# Side-chain changes in an antibody Fv directed at an acidic site

An aspartate, set within a run of four acidic residues where a loop joins a strand, was the most distinctive residue of the site examined here. The target was a glutathione S-transferase N-terminal domain-containing protein from Actinomycetota, and the binder an antibody Fv. All structures were predicted, and all binding outcomes were computed from them, not measured.

Target sequence: MLTLYQAEWCPDSHRVRQRLTELGVPFVAMQVEPRPEDREELREASGDDAIPVLLTEDDDAIGGADAIIAWLDEHYAEPDTARGHRAQARAHRF

Starting Fv: VH: EVKLQQSGAELVKPGASVKLSCTASGFTFFLLFIHWVKQRPGQGLEWIGRILTHLLSTKYDPKFQGKATITVDMYSNIAYLRLTSLTSEDTAVYYCGRSGFNGRLSLWGAGTTVTVSS VL: DIELTQSPSSVPVTLGESVSISCRSSTSLLSSAGNTALYWFLQRPGQSPQLLIYYASNRASGVSDRFSGSGSGTDFTLRISRVEAGDFGVYYCLQLLKGLGTFGSGTKLEIK

Modelled complex:
């Protein structure tokens, strides 16, 4: 099971969650403290307090939306329904 | 102060089981790894396994599957190592260590000595 | 089934000298996330291990810049500049690729 440190209000976290939805990949969403300085456990885990961070089943931490999405694209085939999810995202803009 | 406190020395008989503890002070278990490491007298370090706290996911070196079991109590912030069917080969110091996902094992307990003797 | 080979098994060193310690892996330690899962530790007599280097080349917090790690793939080196009395002990490399760990056999740094 993949784990994602993220917040609802974080635009970069949204980009990653959108891609996970398109790929049909289940994940555990981990919340962070609102202020970066209060994220001691995330800093210990990943070496930084920035979100998003993806935690893989191989005990890897991948930081930053672009790197996470690139990793997801390498490890998951895009399903037929991905296009529909992209269309829904455009229709419902947040 | 952030530390890992390990339980005291154990003197046990062959064939018995023992359960060692590793208690977090100054932090709580929250998506961190607790590793267990064995060191026989005068020998090097051997990695036993690790548990991802909160998700309770374990991985073991194949040599220790069936010998060692790693668990945690999330409410008390204690990690455990259970060793079964003890033999003289299990006489060692057992360390616990904490890491994040970048594998930085920077926090270590002082070790627990297990002596298996008849 | 990853094996780590450390060399030499021991090295006598005079205070103030520089020394290099080798760790060779049976397979590449580059993870799918692009990190090299290789770590260096010092264990002083009677003490718990101390992390020196993570991800092959990054110094852990509070570790002197006299320690540096290098290498990639399968061949790794720990360099210790201007050896001090506190540097004597046994050095171990550790790999953690795919969350499974293996320690090297250790290199003992001794007073010459």
């Amino acid at each position: 099971m993949l784990t994602l440190y993220q917040a609802e209000w974080c635009p970069d976290s949204h980009r990653v969650r959108q891609r996970l939805t398109e790929l049909g990949v289940p994940f555990v969403a981990m919340q962070v403290e609102p202020r970066p300085e209060d994220r001691e456990e995330l800093r210990e885990a990943s070496g930084d307090d920035a979100i998003p961070v993806l935690l893989t089943e191989d005990d890897d931490a991948i930081g930053g939306a672009d790197a996470i999405i690139a990793w997801l694209d390498e490890h998951y085939a895009e399903p037929d329904t991905a296009r529909g999810h992209r269309a829904q995202a455009r229709a419902h803009r947040f | 102060e952030v530390k890992l406190q390990q339980s005291g020395a154990e003197l046990v008989k062959p064939g018995a089981s023992v359960k060692l503890s590793c208690t977090a002070s100054g932090f709580t278990f929250f998506l961190l790894f607790i590793h267990w490491v064995k060191q026989r007298p005068g020998q090097g370090l051997e990695w036993i396994g690790r548990i991802l706290t909160h998700l309770l996911s374990t991985k073991y070196d194949p040599k220790f599957q069936g010998k060692a079991t790693i668990t945690v109590d999330m409410y008390s912030n204690i990690a455990y190592l259970r060793l079964t069917s003890l033999t003289s080969e299990d006489t060692a110091v057992y360390y616990c260590g904490r890491s994040g996902f970048n594998g930085r094992l920077s926090l270590w307990g002082a070790g627990t000595t297990v002596t298996v003797s008849s | 089934d990853i094996e780590l080979t450390q060399s030499p098994s021991s090295v006598p060193v005079t205070l103030g000298e520089s020394v290099s310690i080798s760790c060779r892996s049976s397979t590449s330690l580059l993870s799918s996330a692009g990190n090299t899962a290789l770590y260096w530790f010092l264990q002083r007599p009677g003490q718990s291990p101390q992390l020196l280097i993570y991800y092959a080349s990054n110094r852990a917090s509070g570790v002197s810049d006299r320690f540096s790690g290098s290498g990639s793939g399968t061949d790794f080196t720990l360099r210790i500049s201007r050896v001090e009395a506190g540097d004597f002990g046994v050095y171990y490399c550790l790999q953690l690729l795919k969350g499974l760990g293996t320690f090297g056999s250790g290199t003992k740094l001794e007073i010459k």

Numbering is sequential along each chain and follows no antibody scheme. Binder residues carry the prefix VH or VL, and residues without one belong to the target. Each mutant was compared with the parent sequence, meaning the best design at that point.

## 1. VH F33Q and VL S31T

VH Phe33, in CDR-H1, rested against Asp59 of the acidic run, while VL Ser31 grazed Asp60. Together, VH F33Q and VL S31T were predicted to diminish binding severely. No reliable pose emerged. Losing the aromatic face may have mattered, but the two changes could not be separated.

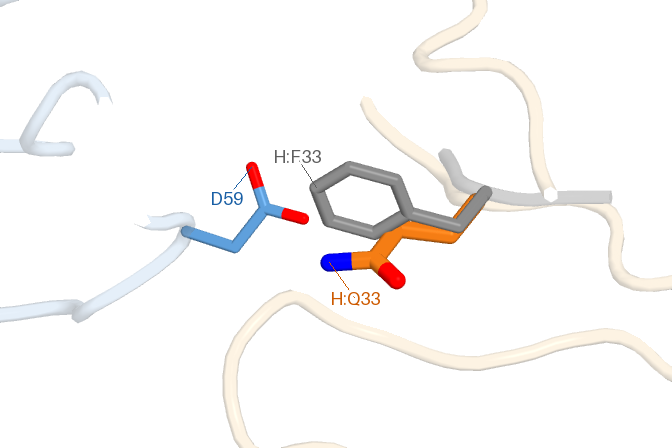
VH F33Q beside Asp59, with the old side chain gray, the new one orange and target residues blue. These views use one predicted model apiece and draw its polar contacts as dashes; the text follows the consensus of the predictions, so the two can differ.

## 2. VL G99K

VL G99K replaced a CDR-L3 glycine whose backbone hydrogen-bonded to that of Asp58. The mutant ranked far worse and could not be placed with confidence. Although lysine complements an acidic loop, this close approach probably depended on glycine's small size or backbone freedom.

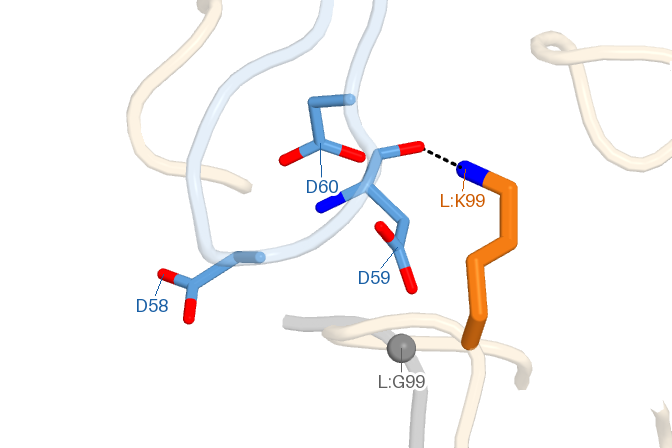
VL G99K with Asp58, Asp59 and Asp60.

## 3. VL S32K

In CDR-L1, VL Ser32 formed a hydrogen bond with helical Trp71. VL S32K was predicted to impair binding. The lysine lay against His75 instead, suggesting that a long side chain overshot the partner a short hydroxyl could reach.

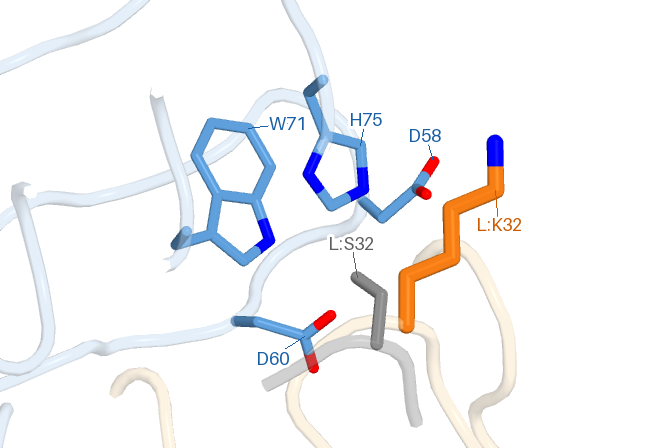
VL S32K with Asp58, Asp60, Trp71 and His75.

## 4. VH F30A/F101A/R104Y and VL S32F

This mutant altered VH Phe30, which contacted Met30 and Glu41; VH Arg104, which brushed Arg43 and Gly47; and VL Ser32, the partner of Trp71. It also truncated VH Phe101, in CDR-H3, which lay against Leu55, Asp59, Asp60 and Ala61 and shared a backbone hydrogen bond with Ala45. The combination was predicted to be highly damaging. No dependable pose remained, plausibly because much aromatic packing had gone, though no single change could be blamed.

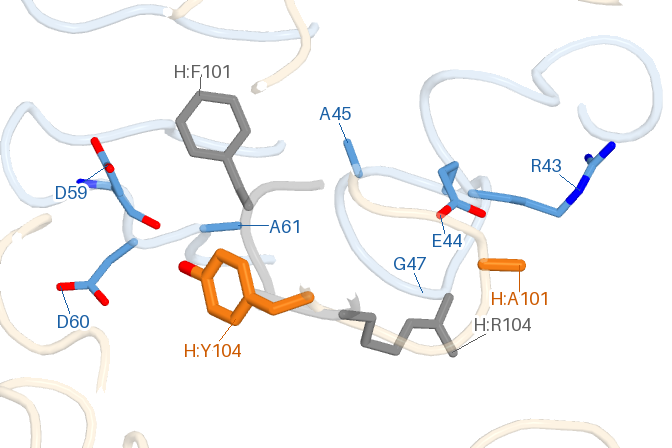
VH F101A/R104Y laid onto the parent's pose, near Arg43, Glu44, Ala45, Gly47 and Asp59 to Ala61.

## 5. VH F101Y

VH F101Y added just a hydroxyl to the ring lying against Leu55 and Ala61. It was predicted to destabilize the complex greatly. The pose shifted, with the tyrosine moving to Tyr5 and Met30 and forming a backbone hydrogen bond to Tyr5, while VH Phe30 lost Met30 and Glu41. The original seat apparently suited a purely nonpolar ring.

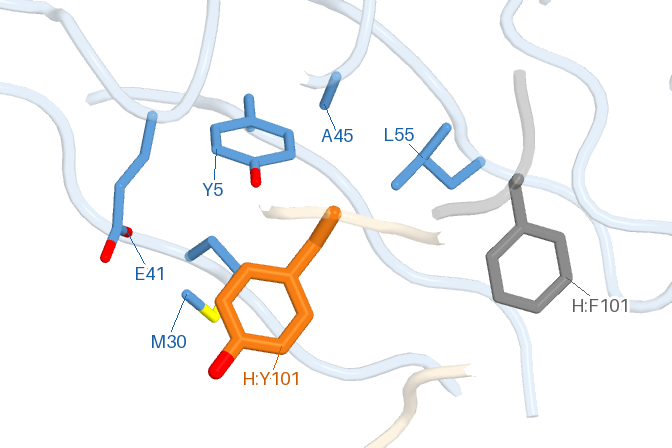
VH F101Y with Tyr5, Met30, Glu41, Ala45 and Leu55, the old binder laid onto the new pose.

## 6. VH F30Y/G103K/R104K/L105I

Of the residues changed here, VH Phe30 touched Met30 and Glu41, VH Arg104 skimmed Arg43 and Gly47, and VH Gly103 and VH Leu105 had no stable contact. The mutant was predicted to boost binding and became the parent sequence.

In a shifted pose, VH Lys103 lay along Asp59 and formed a salt bridge with Asp60. VH Tyr30 kept only Glu41, and VH Lys104 and VH Ile105 had no steady partner. Elsewhere, VH His54 gained a hydrogen bond to Tyr5, VH Leu31 exchanged Met30 for Glu41 and Leu42, and VH Phe101 left the aspartates. The new charge pair was an attractive explanation, but it was not tested alone.

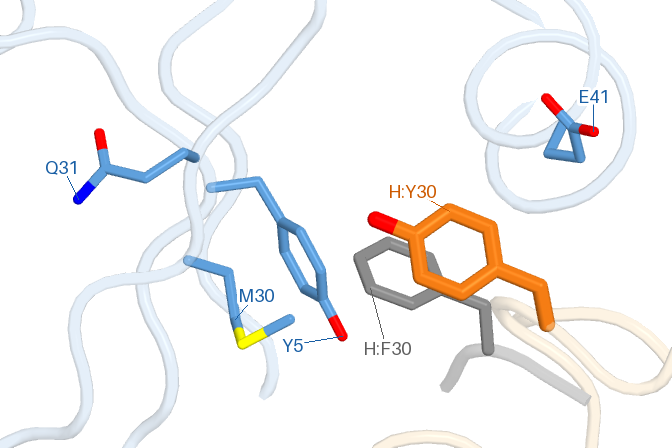
VH F30Y with Tyr5, Met30, Gln31 and Glu41.

## 7. VH Y30F/L52F/F101Y/K103R

In the new parent, VH Tyr30 touched Glu41, VH Leu52 touched Leu55, and VH Lys103 paired with Asp60. VH Phe101 sat among Tyr5, Ala45, Ser46, Leu55 and Ala61. Changing all four ranked much worse.

VH Phe30 regained Met30 and VH Phe52 kept Leu55, but VH Arg103 bonded to the Asp59 backbone instead of pairing with Asp60. VH Tyr101 lost Ser46, Ala61 and the bond to Ala45, and VH His54 left Tyr5. Given mutant 5, the tyrosine was a likely contributor.

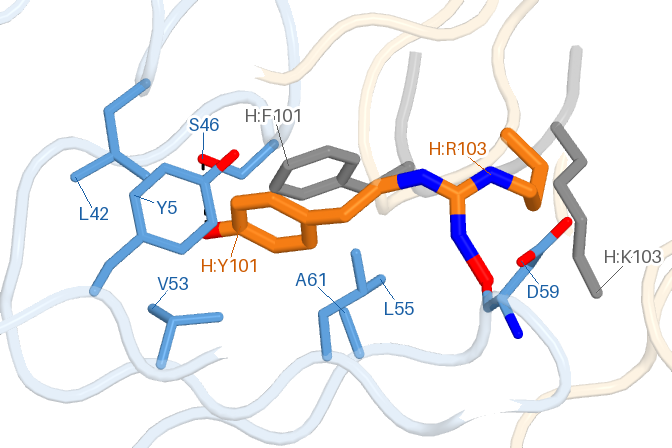
VH F101Y/K103R with Tyr5, Leu42, Ser46, Val53, Leu55, Asp59 and Ala61.

## 8. VH L31V/R50L

VH Leu31 spanned Tyr5, Glu41 and Leu42, and VH Arg50, in CDR-H2, formed a salt bridge with Asp59. VH L31V/R50L was predicted to impair binding sharply. The shorter valine reached only Tyr5, and the leucine scarcely met Asp59. The bonds to Asp60 and Trp71 also disappeared. New salt bridges from VH Lys59 to Asp59 and VH Arg98 to Glu44 evidently did not compensate.

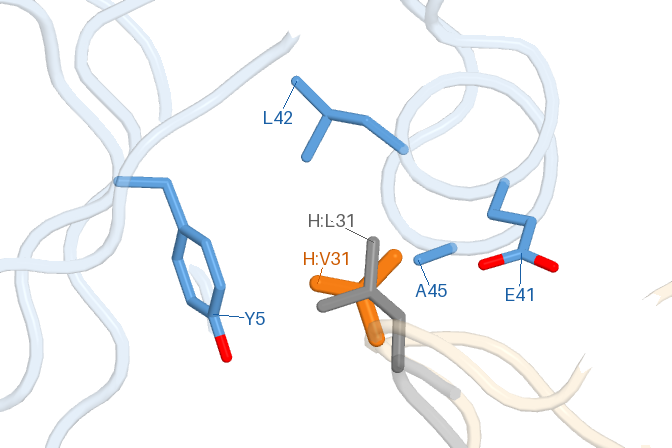
VH L31V with Tyr5, Glu41, Leu42 and Ala45.

## 9. VH Y30R/K103R and VL S31H/K98N

These changes involved VH Tyr30 on Glu41, VH Lys103 on Asp59 and Asp60, VL Ser31 at the edge of Asp60, and VL Lys98 against Asp58. They were predicted to be very damaging, and no credible pose was obtained. Disturbing both lysines beside the acidic run may have contributed, although the cause remained unresolved.

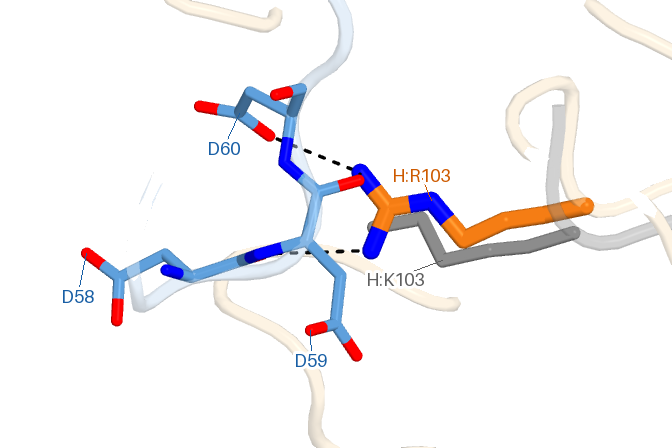
VH K103R with Asp58, Asp59 and Asp60.

## 10. VH F101H

VH F101H put a smaller, polar ring into the pocket lined by Tyr5, Ala45, Ser46, Leu55 and Ala61. Predicted binding diminished markedly. The histidine kept most of these neighbours and hydrogen-bonded to Tyr5, but its backbone bond to Ala45 was lost, as was the bond from VH His54 to Tyr5. As with tyrosine, added polarity seemed poorly suited to this largely hydrophobic pocket.

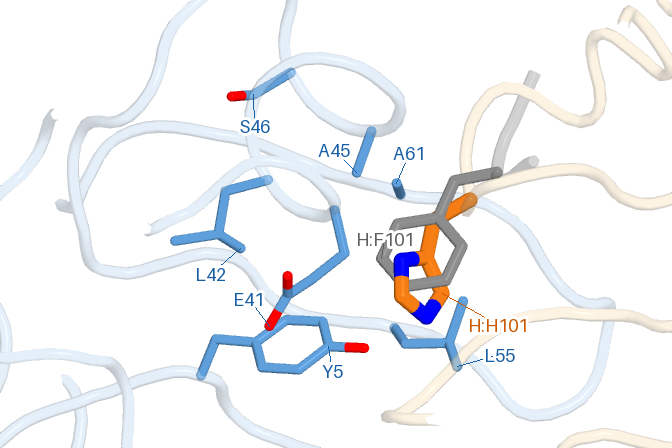
VH F101H with Tyr5, Glu41, Leu42, Ala45, Ser46, Leu55 and Ala61.

## 11. VH Y30F/L55M

VH Tyr30 lay on Glu41, and VH Leu55 on Thr3 in a target strand. VH Y30F/L55M was predicted to be tolerated, ranking about level with the parent sequence, which was retained. The phenylalanine kept Glu41, suggesting that the hydroxyl was dispensable, while the methionine traded Thr3 for comparable packing on Val28 and Met30.

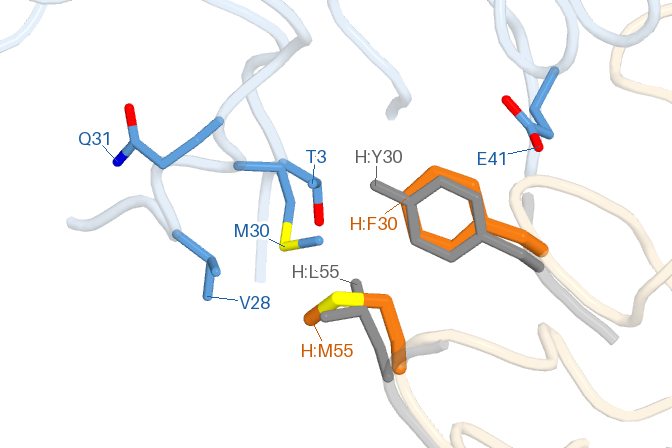
VH Y30F/L55M with Thr3, Val28, Met30, Gln31 and Glu41.

## 12. VH H54I

VH His54 hydrogen-bonded to Tyr5 and leaned on both Tyr5 and Met30. With VH H54I, the design ranked worse. Isoleucine, whose side chain cannot hydrogen-bond, retained only Met30, so the lost engagement of Tyr5 was the probable cost.

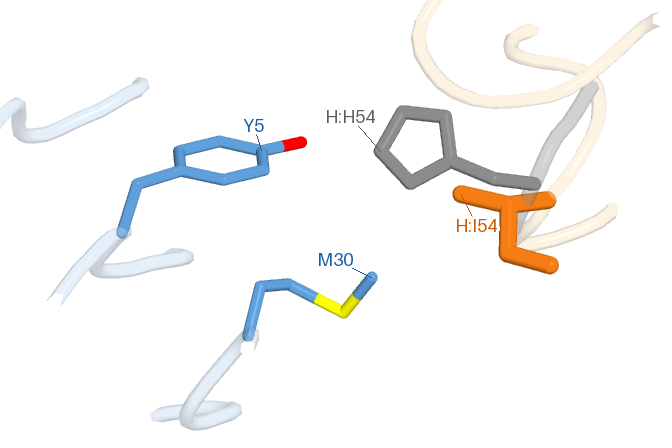
VH H54I with Tyr5 and Met30.

## 13. VH N102D/S106D

In CDR-H3, VH Asn102 only brushed Ala45, and VH Ser106 had no persistent contact. VH N102D/S106D was predicted to improve binding and was carried forward. The contacts were essentially unchanged and did not explain the gain. The aspartates might have steadied a loop that also carried basic residues.

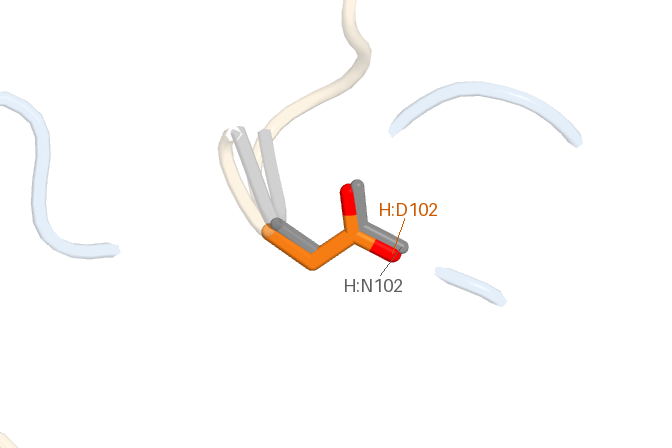
VH N102D, with no target residue close enough to be drawn.

## 14. VH F33H/K59N

VH Phe33 covered Asp59, and VH Lys59 hydrogen-bonded to the Glu57 backbone. The double change was predicted to destabilize the complex. The histidine stayed on Asp59, but the asparagine lost Glu57 and barely reached Asp59. Despite gains elsewhere, including a salt bridge from VH Arg98 to Glu44, the loss of reach and positive charge, or the more polar ring, may have been costly.

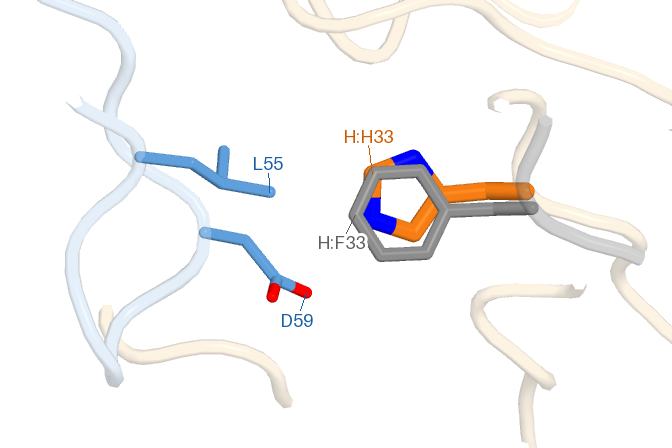
VH F33H with Leu55 and Asp59.

## 15. VH T53V

VH Thr53, in CDR-H2, made no lasting contact with the target. VH T53V, which replaced its hydroxyl with a methyl group, was predicted to be advantageous and was kept. The valine made no steady contact either, but VH Thr28 gained a hydrogen bond to Glu41, and VH Leu32 settled against Glu44 and Ala45. The effect was presumably indirect, perhaps through the positioning of neighbouring CDR-H1.

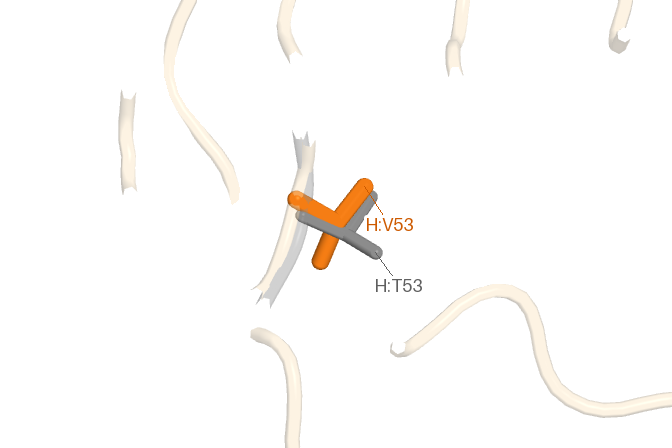
VH T53V, with no target residue near enough to be shown.

## What the target wants from a binder

The best design carried VH F30Y/T53V/N102D/G103K/R104K/L105I/S106D and an unchanged VL. It ranked far better than the start, with a confidently predicted interface.

Final Fv: VH: EVKLQQSGAELVKPGASVKLSCTASGFTFYLLFIHWVKQRPGQGLEWIGRILVHLLSTKYDPKFQGKATITVDMYSNIAYLRLTSLTSEDTAVYYCGRSGFDKKIDLWGAGTTVTVSS VL: DIELTQSPSSVPVTLGESVSISCRSSTSLLSSAGNTALYWFLQRPGQSPQLLIYYASNRASGVSDRFSGSGSGTDFTLRISRVEAGDFGVYYCLQLLKGLGTFGSGTKLEIK

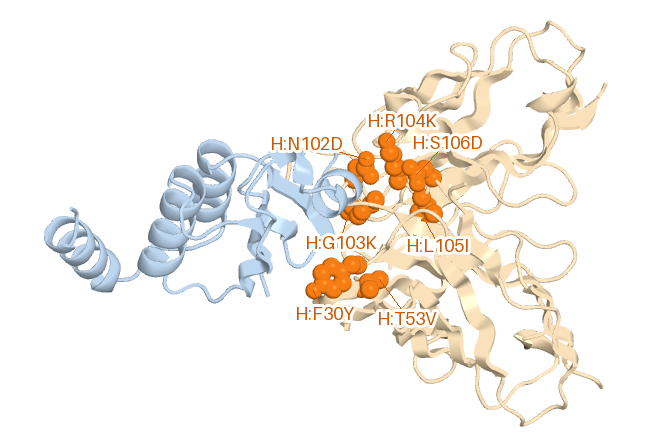
The final complex, with the target pale blue, the binder pale orange and side chains differing from the start as orange spheres.

The predictions favored a nonpolar ring, VH Phe101, between the Ala45 helix and the strands bearing Tyr5 and Leu55, flanked by VH Leu31 and a hydrogen-bonding VH His54. Along the acidic run, they favored long basic side chains at VH Arg50, VH Lys59 and VH Lys103, with VH Phe33 over Asp59, although these were tested only in combinations. Small residues suited VL Gly99 against the Asp58 backbone and VL Ser32 beside Trp71.

Similar hydrophobic residues appeared interchangeable at VH 30 and VH 55, and changes with little or no direct contact could still help. The predictions argued against polar rings at VH 101, an aliphatic replacement at VH 54, and lysine at VL 32 or VL 99, however acidic the nearby surface.